The target was ATP synthase subunit delta from Gammaproteobacteria, possibly a single domain of it.

Target sequence: MERWSEMLRLFRAVVSDPAMAEIIANPRVERTKLIELISNIGGKTFAKTTHNFLKVLVYHGRLTLVPEIAELFEEQRRDEEGKARVEVVSAFKLSPTHADAIAQAMTKRLDREVDLTIRIDKSIIGGVIVRAGDLVIDASLRGRLQQLAQELS

Starting minibinder sequence: HHEEDEEEEKEIYSMLAKMNLEETKKMHKELKRELKRNKGNKRKMKMIKELIKMAEGMMRIFRKMAAQ

Predicted complex (target, then binder):
């Protein structure tokens, strides 16, 4: 996703340049020379798949659609980045009902759709820890014992 | 505000503690069944009795956590 977003930004900048727009619109400019020109601007940042995509766009006369294509890819990237990653560390196997309850509570707390991953870790002795970025909710036995030890210091 | 966030975190913490209590109760019941199944095996019975004591201690802790 990020490589395609960066390459589509480059394509959009190239096709939006006024001088390039005149070249792209000019029926006297050969398609192979147009591909060469844009490929040279991209240099080593063009992967082989990016170069092949450029050829398809040029040969089908679709290069003017690049701004719309770039916007669609940006929208998809924003949606994927909009999900909160939530990790649950559990001393025991979580039932699907409990996993769903955690996901719902975290969706409400974070005001975003969550992507929940569960890991079993017996070193926490008992209970669960829920982590989302800087937010940590430690309902483990290890965490409670550590808290009590600090209070006694 | 920060106060609203703290209340939400306490609610999630209490929910997690109640889940932990439910799971510990299930484990406690299974350990009692395993104790009966191992009647006559002195070494296994001793180990299972220690695990029952641990589960009962965990239940007490999770009850207090859930009440917060």
């Amino acid at each position: 996703m990020e490589r395609w977003s960066e390459m589509l930004r480059l394509f959009r900048a190239v096709v939006s340049d006024p001088a390039m727009a005149e070249i792209i619109a000019n029926p006297r400019v050969e398609r192979t020379k147009l591909i060469e020109l844009i490929s040279n601007i991209g240099g080593k940042t063009f992967a082989k798949t990016t170069h092949n995509f450029l050829k398809v766009l040029v040969y089908h006369g679709r290069l003017t659609l690049v701004p719309e294509i770039a916007e669609l890819f940006e929208e998809q990237r924003r949606d994927e980045e909009g999900k909160a990653r939530v990790e649950v560390v559990s001393a025991f196997k979580l039932s699907p009902t409990h996993a769903d309850a955690i996901a719902q509570a975290m969706t409400k707390r974070l005001d975003r759709e969550v992507d929940l991953t569960i890991r079993i870790d017996k070193s926490i002795i008992g209970g669960v820890i829920v982590r989302a970025g800087d937010l940590v909710i430690d309902a483990s036995l290890r965490g409670r014992l550590q808290q009590l030890a600090q209070e006694l210091s | 505000h920060h106060e609203e966030d703290e209340e939400e975190e306490k609610e999630i913490y209490s929910m997690l503690a109640k889940m932990n209590l439910e799971e510990t109760k299930k484990m406690h019941k299974e350990l009692k069944r395993e104790l009966k199944r191992n009647k006559g095996n002195k070494r296994k019975m001793k180990m299972i009795k220690e695990l029952i004591k641990m589960a009962e201690g965990m239940m007490r802790i999770f009850r207090k956590m859930a009440a917060q």

All structures and binding effects described here came from computation, not from measurement.

## Variant 1: E9M, L16F, F62W

Together, E9M, L16F and F62W were predicted to be very harmful, and the starting design was kept. In that design, binder E9 formed a salt bridge with target R109, L16 sat among target I102, V128, V130, I137 and A139, and F62 lay against target G126, G127 and L141. The variant could not be placed reliably on the target. Lost charge pairing or crowding by the larger rings may have been responsible, but their effects could not be separated.

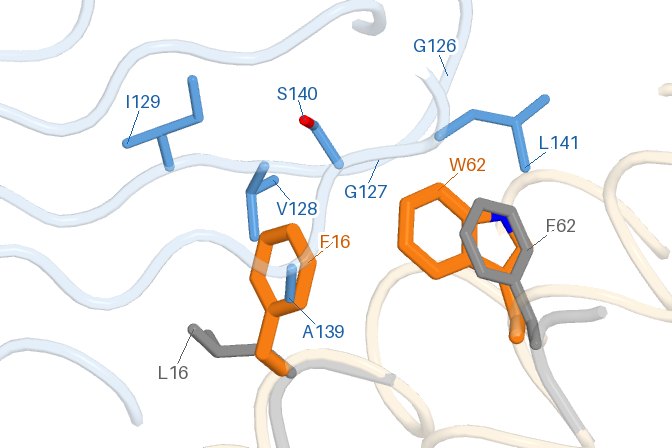
L16F and F62W are laid onto the earlier design's pose, with old side chains in gray, new ones in orange and target residues, including G127, V128, A139 and L141, in blue. Here and below, any dashes link polar atoms that lie close in one sampled model; the discussion ignores those that don't recur across predictions.

## Variant 2: N20G, K25E

The pair N20G and K25E, both in the binder's first helix, was predicted to be very helpful. Binder N20 had rested on target G127 and hydrogen-bonded to the backbone of target A139, whereas glycine only grazed target F92 and G127. Position 25 made no lasting contact in either form. Removing a side chain beside the target's loop may have let the helix settle better despite the lost hydrogen bond, although K25E could also have contributed. Both mutations were carried forward.

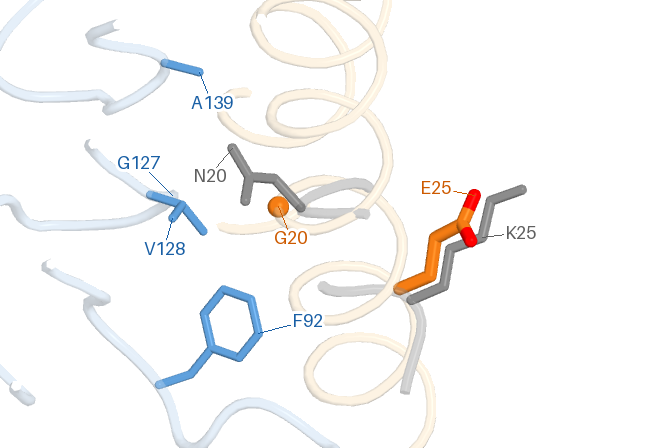
N20G and K25E are shown with target F92, G127, V128 and A139.

## Variant 3: E9F, E23L

Compared with the best design so far, E9F with E23L was predicted to be harmful, and neither was kept. Binder position 9 gave up its salt bridge to target R109 and its contact with L135, leaning on target I137 instead. Binder position 23 shifted from target F92 to H98. The new nonpolar contacts probably did not make up for the lost charge pair, though either mutation could have carried the cost.

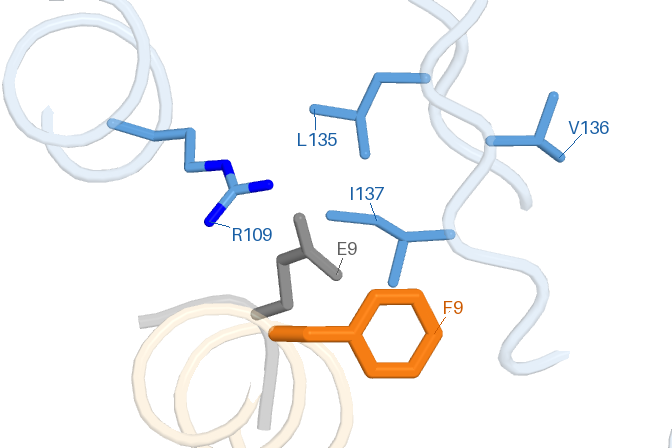
E9F is shown with target R109, L135, V136 and I137.

## Variant 4: L16Y

On its own, L16Y was predicted to be very harmful. The binder's leucine had filled a hydrophobic patch between the target helix bearing I102 and the strands bearing V128, V130, I137 and A139. With tyrosine there, no dependable binding arrangement emerged. The site likely had too little room for the ring and no good partner for its hydroxyl, and the leucine stayed.

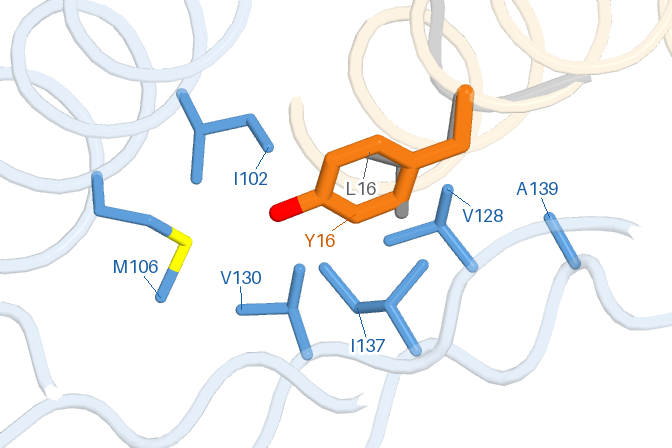
L16Y is laid onto the earlier design's pose among target I102, M106, V128, V130, I137 and A139.

## Variant 5: I12L, Y13I, K53M

The combination of I12L, Y13I and K53M was predicted to be strongly harmful and was dropped. Leucine at binder position 12 still met target R109 and I137 but no longer reached A105 or M106. Isoleucine at 13 retained target I137 and lost D138 and A139, which the tyrosine had covered. Position 53, in the binder's second helix, remained off the interface.

Elsewhere, binder E8 gained a salt bridge to target R109, while binder D5 and E9 lost their packing against target R109 and L135, respectively. The thinner packing suggested that side-chain shape mattered along this helix, beyond hydrophobicity alone.

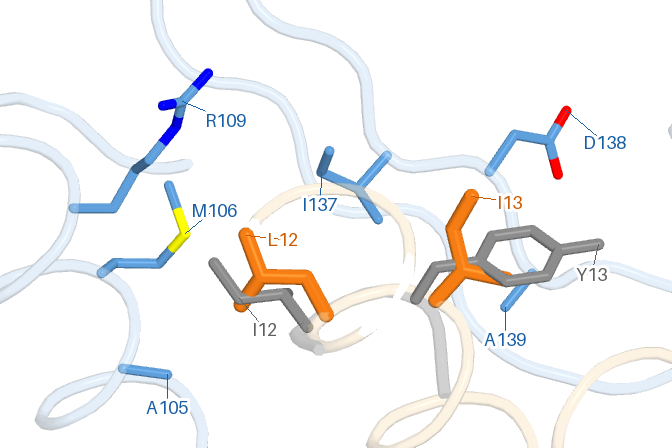
I12L and Y13I are shown with target A105, M106, R109, I137, D138 and A139.

## Variant 6: D5A, M19Q, F62Y

Introducing D5A, M19Q and F62Y was predicted to be very harmful, so none was retained. Binder D5 had formed a salt bridge with target R109, M19 had rested on target H98 and I102, and F62 had covered target G126, G127 and L141. The variant's placement was too uncertain to assign new contacts. It removed a charge partner and made two nonpolar side chains more polar, any of which might have explained the result.

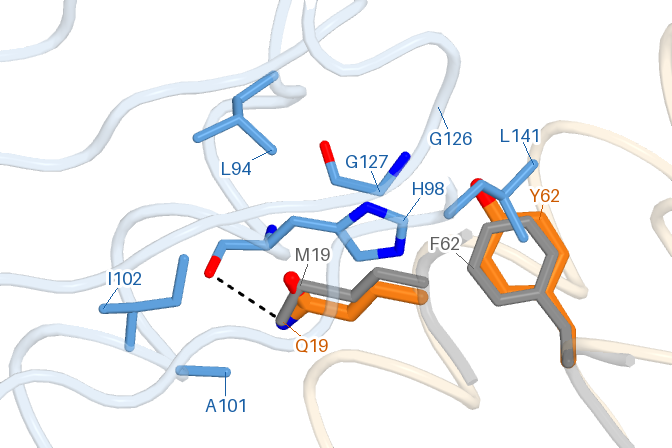
F62Y and M19Q are shown with target residues including H98, I102, G126, G127 and L141.

## Variant 7: D5F, L16E, I61L

A variant carrying D5F, L16E and I61L was predicted to be highly harmful and was set aside. No trustworthy bound position was found for it. D5F removed an acidic partner of target R109, and I61L reshaped a side chain that had touched target L141 and R144. L16E placed a charge where the binder had faced the hydrophobic patch around target V128 and V130. Burying a carboxylate is usually costly, which made this a plausible but unisolated cause.

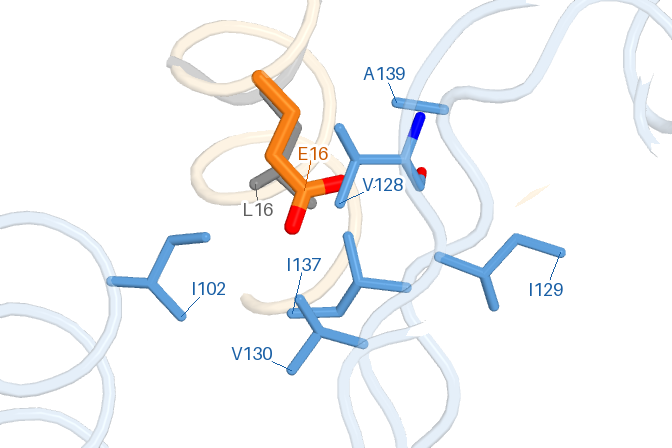
L16E is overlaid on the earlier design's pose near target I102, V128, V130, I137 and A139.

## Variant 8: E9Q, L16T, E22L

E9Q, L16T and E22L were jointly predicted to be very harmful, leaving the best design so far unchanged. The modelled complex was unreliable, so only the old contacts offered clues. Glutamine at binder position 9 lacked the charge for a salt bridge to target R109, and leucine at 22 could not repeat the glutamate's hydrogen bond to target H98. Threonine at binder position 16, smaller and more polar than leucine, probably filled the hydrophobic patch poorly.

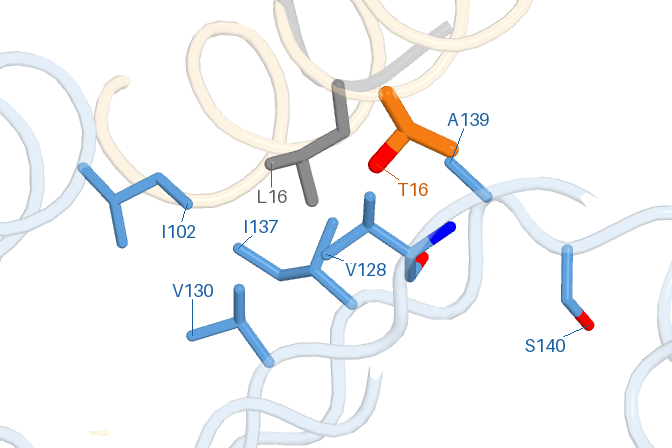
L16T is laid onto the earlier design's pose beside target I102, V128, V130, I137 and A139.

## Variant 9: E9R, L16E, G20R

The set E9R, L16E and G20R was predicted to be severely harmful and was discarded. The variant had no well-defined position on the target, and each mutation offered a possible reason. Binder R9 would have faced the like charge of target R109, and binder E16 would have carried an acid into the hydrophobic patch. Binder R20 added a long side chain where glycine had only brushed target F92 and G127.

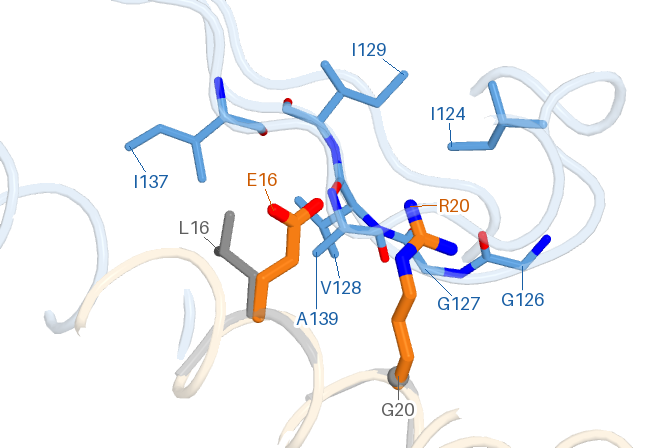
L16E and G20R are overlaid on the earlier design's pose with target residues including G126, G127, V128, I137 and A139.

## Variant 10: E9T, L16D

Pairing E9T with L16D was predicted to be very harmful, and neither went forward. New contacts could not be read with any confidence. Threonine removed the charge that binder E9 had offered to target R109. Aspartate at binder position 16 branched like leucine but was charged, a likely mismatch for target I102, V128 and V130.

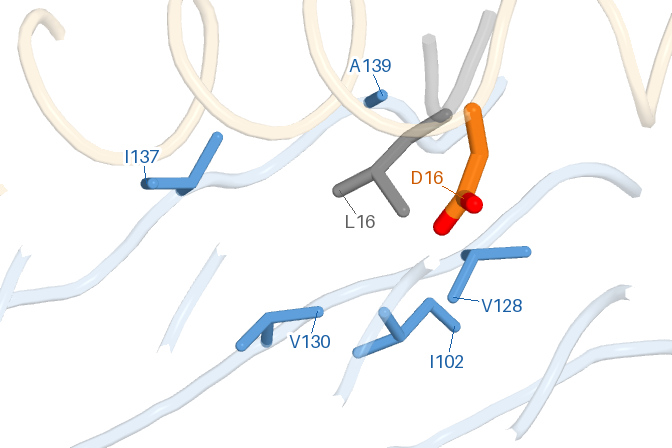
L16D is laid onto the earlier design's pose among target I102, V128, V130, I137 and A139.

## Variant 11: E8Q, M15S, L16I

Taken together, E8Q, M15S and L16I were predicted to be strongly harmful and were not kept. Binder E8 had lain against target R109, and binder M15 across target A101, I102 and A105, but the variant's binding mode was uncertain. Serine was probably too short and polar to cover that helical surface. Isoleucine at binder position 16 stayed hydrophobic but branched closer to the backbone, which may have spoiled the fit, although it was never tested alone.

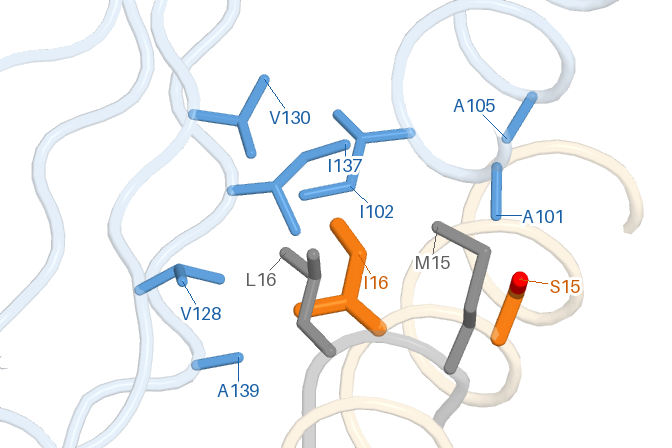
L16I and M15S are shown with target A101, I102, A105, V128, V130, I137 and A139.

## Variant 12: M15K, K53M, I61L

Combining M15K, K53M and I61L was predicted to be very harmful, and the best design so far stood. The variant yielded no reliable complex. Lysine at binder position 15 would have brought a charge to the nonpolar surface of target A101, I102 and A105, which seemed the likeliest problem. Binder K53 had made no regular contact, but I61 had met target L141 and R144, so its replacement could also have mattered.

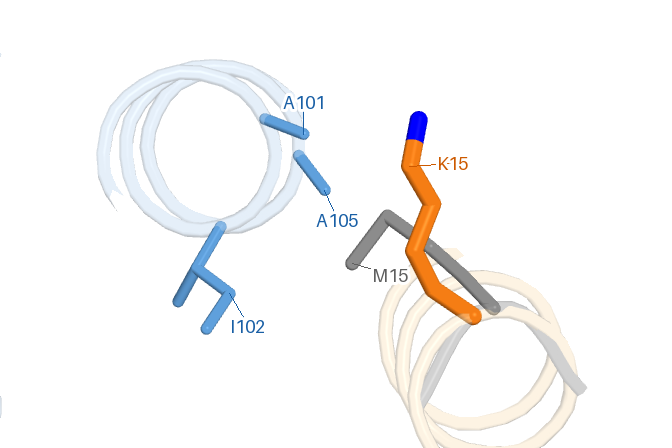
M15K is overlaid on the earlier design's pose next to target A101, I102 and A105.

## Variant 13: N41D

N41D was predicted to be harmless, leaving binding about the same. The position lay in the loop between the binder's helices, where neither asparagine nor aspartate engaged the target. With no clear gain, the mutation was not adopted.

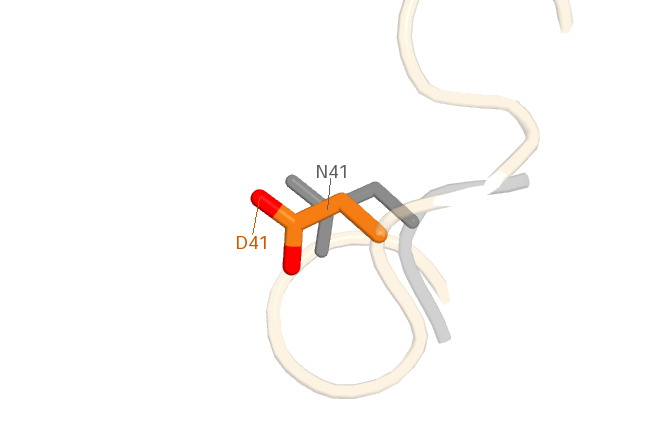
N41D is shown with no target residue close enough to be drawn.

## Variant 14: K46A

The single mutation K46A was predicted to be neutral and was not carried forward. Neither side chain at this position in the binder's second helix held a contact with the target, which probably explained why losing the charge mattered little.

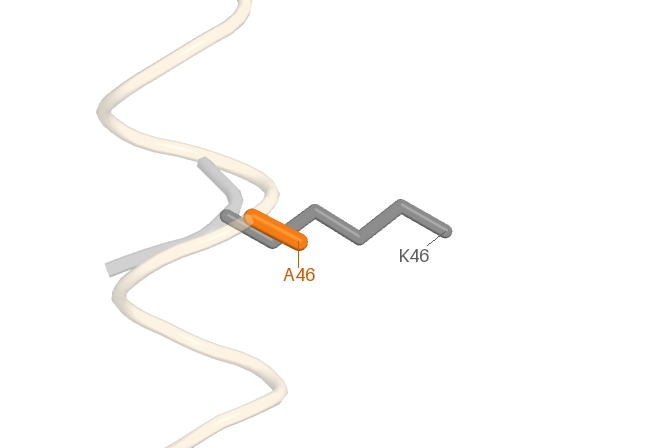
K46A is shown without target residues, as none lies close enough.

## Variant 15: M58K

M58K was predicted to be helpful, and this variant became the best design so far. The residue, in the binder's second helix, lay against target L141 both before and after. Lysine's hydrocarbon stem can preserve such packing while its charged tip reaches water, which may have suited this site. The unchanged contact did not itself explain the gain.

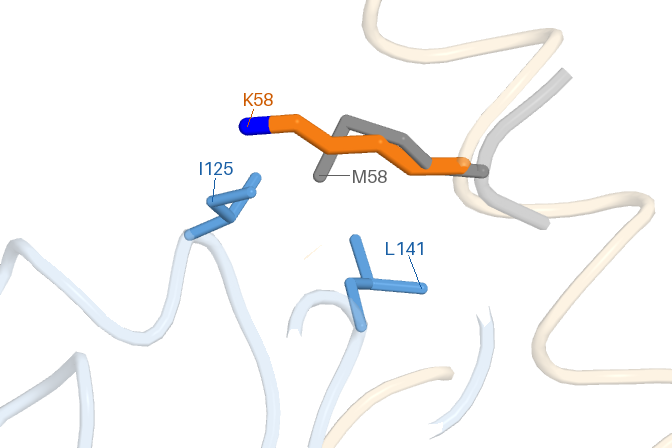
M58K is shown with target I125 and L141.

## Variant 16: R33K

The mutation R33K was predicted to be harmless but of no clear benefit, so arginine stayed. The swap preserved a positive charge late in the binder's first helix, where neither residue had a persistent partner on the target.

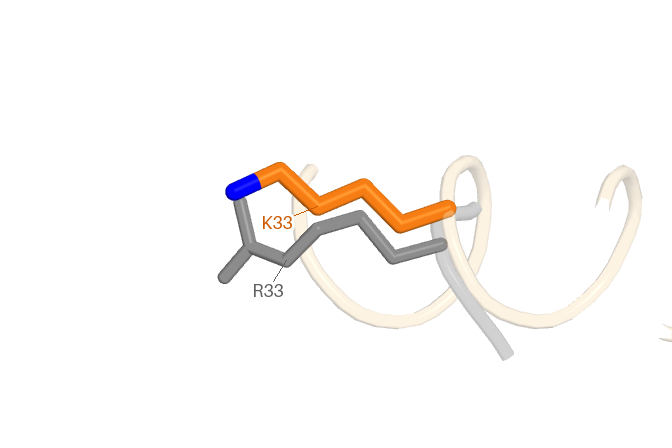
R33K is shown with no target residue near enough to appear.

## Variant 17: E7K, E50R, L51K

As a group, E7K, E50R and L51K were predicted to be harmless, with little change in binding, and the variant was not adopted. None of these binder positions consistently touched the target before or after. Even a sizeable shift toward positive charge thus appeared to be tolerated outside the binding face.

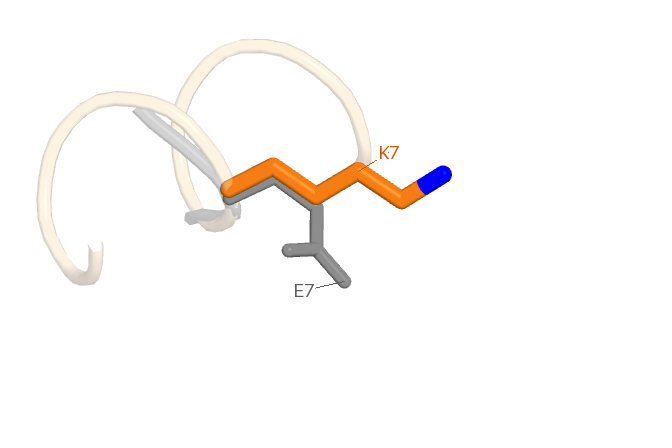
E7K is shown with no target residue within drawing range.

## Variant 18: M15F, K58L, F62S

Making M15F, K58L and F62S at once was predicted to be very harmful, and all were dropped. Phenylalanine at binder position 15 kept target A101 and I102 but lost A105, while leucine at 58 still met target L141. Serine at binder position 62 lost target G126 and G127 and only skimmed L141. Glycines leave the backbone exposed for a flat ring to lie on, so losing the ring was a plausible cause, though the other mutations may have shared in it.

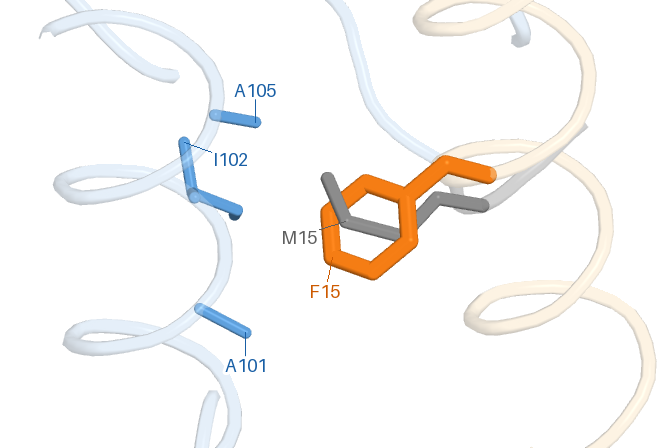
M15F is shown with target A101, I102 and A105.

## Variant 19: E8Y, E9D, L51K

The combination of E8Y, E9D and L51K was predicted to be helpful, and all were kept. Tyrosine at binder position 8 maintained the contact with target R109 and added K108, plausibly because a ring can lie along the stems of these basic residues. The shorter aspartate at binder position 9 preserved the salt bridge to target R109 and packed against R109 and I137 in place of L135.

Binder position 51 stayed clear of the target, and L51K had already appeared in the neutral variant 17. The gain therefore probably arose at position 8, position 9 or both.

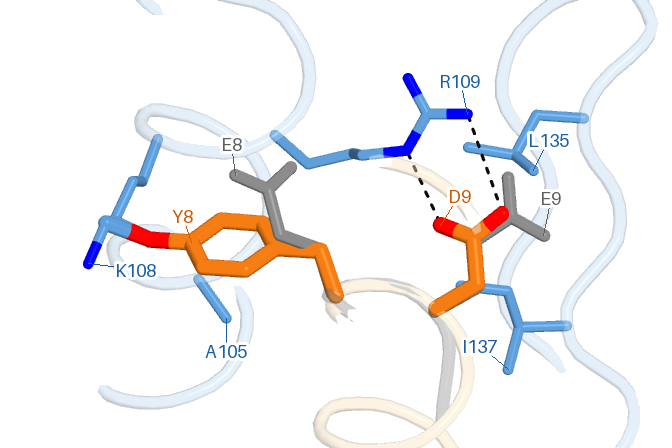
E9D and E8Y are shown with target A105, K108, R109, L135 and I137.

## The final design

Variant 19 was the best design overall, carrying E8Y, E9D, N20G, K25E, L51K and M58K. It was predicted to be a large improvement on the starting design, and its interface was modelled with confidence.

Final sequence: HHEEDEEYDKEIYSMLAKMGLEETEKMHKELKRELKRNKGNKRKMKMIKEKIKMAEGKMRIFRKMAAQ

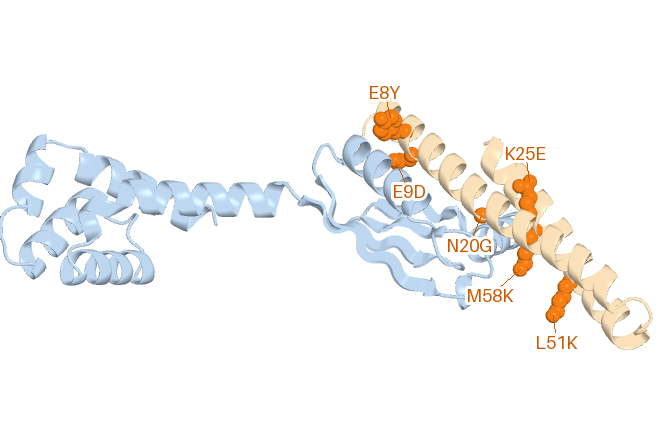
The whole final complex is shown with the target in pale blue, the binder in pale orange and the side chains that differ from the start as orange spheres.

## What the predictions favored

The predictions favored a closely fitted hydrophobic face on the binder's first helix, centered on L16 against target I102, V128, V130, I137 and A139. Every variant that replaced this leucine fared far worse, although only tyrosine was tested alone. Around it, binder I12, M15 and M19 followed the target helix from H98 to R109, and binder Y13 covered the target strand from I137 to A139.

At one end of this face, the favored design surrounded target R109 with acids at binder positions 5 and 9 and a tyrosine at 8, which also reached target K108. At the other, it had glycine at binder position 20, introduced together with E25, while binder E22 hydrogen-bonded to target H98 and binder E23 rested on target F92. The second helix supplied the flat ring of F62 over target G126 and G127, nonpolar I61 and M65 near target R144, and K58, preferred over methionine, against target L141.

The changes to avoid, judged mostly from combined mutations, were bulky, polar or charged residues at binder position 16, reshaped side chains at 12 and 13, replacement of M15 or F62, and loss of the acids facing target R109. Variants confined to positions off the interface were predicted to change binding little.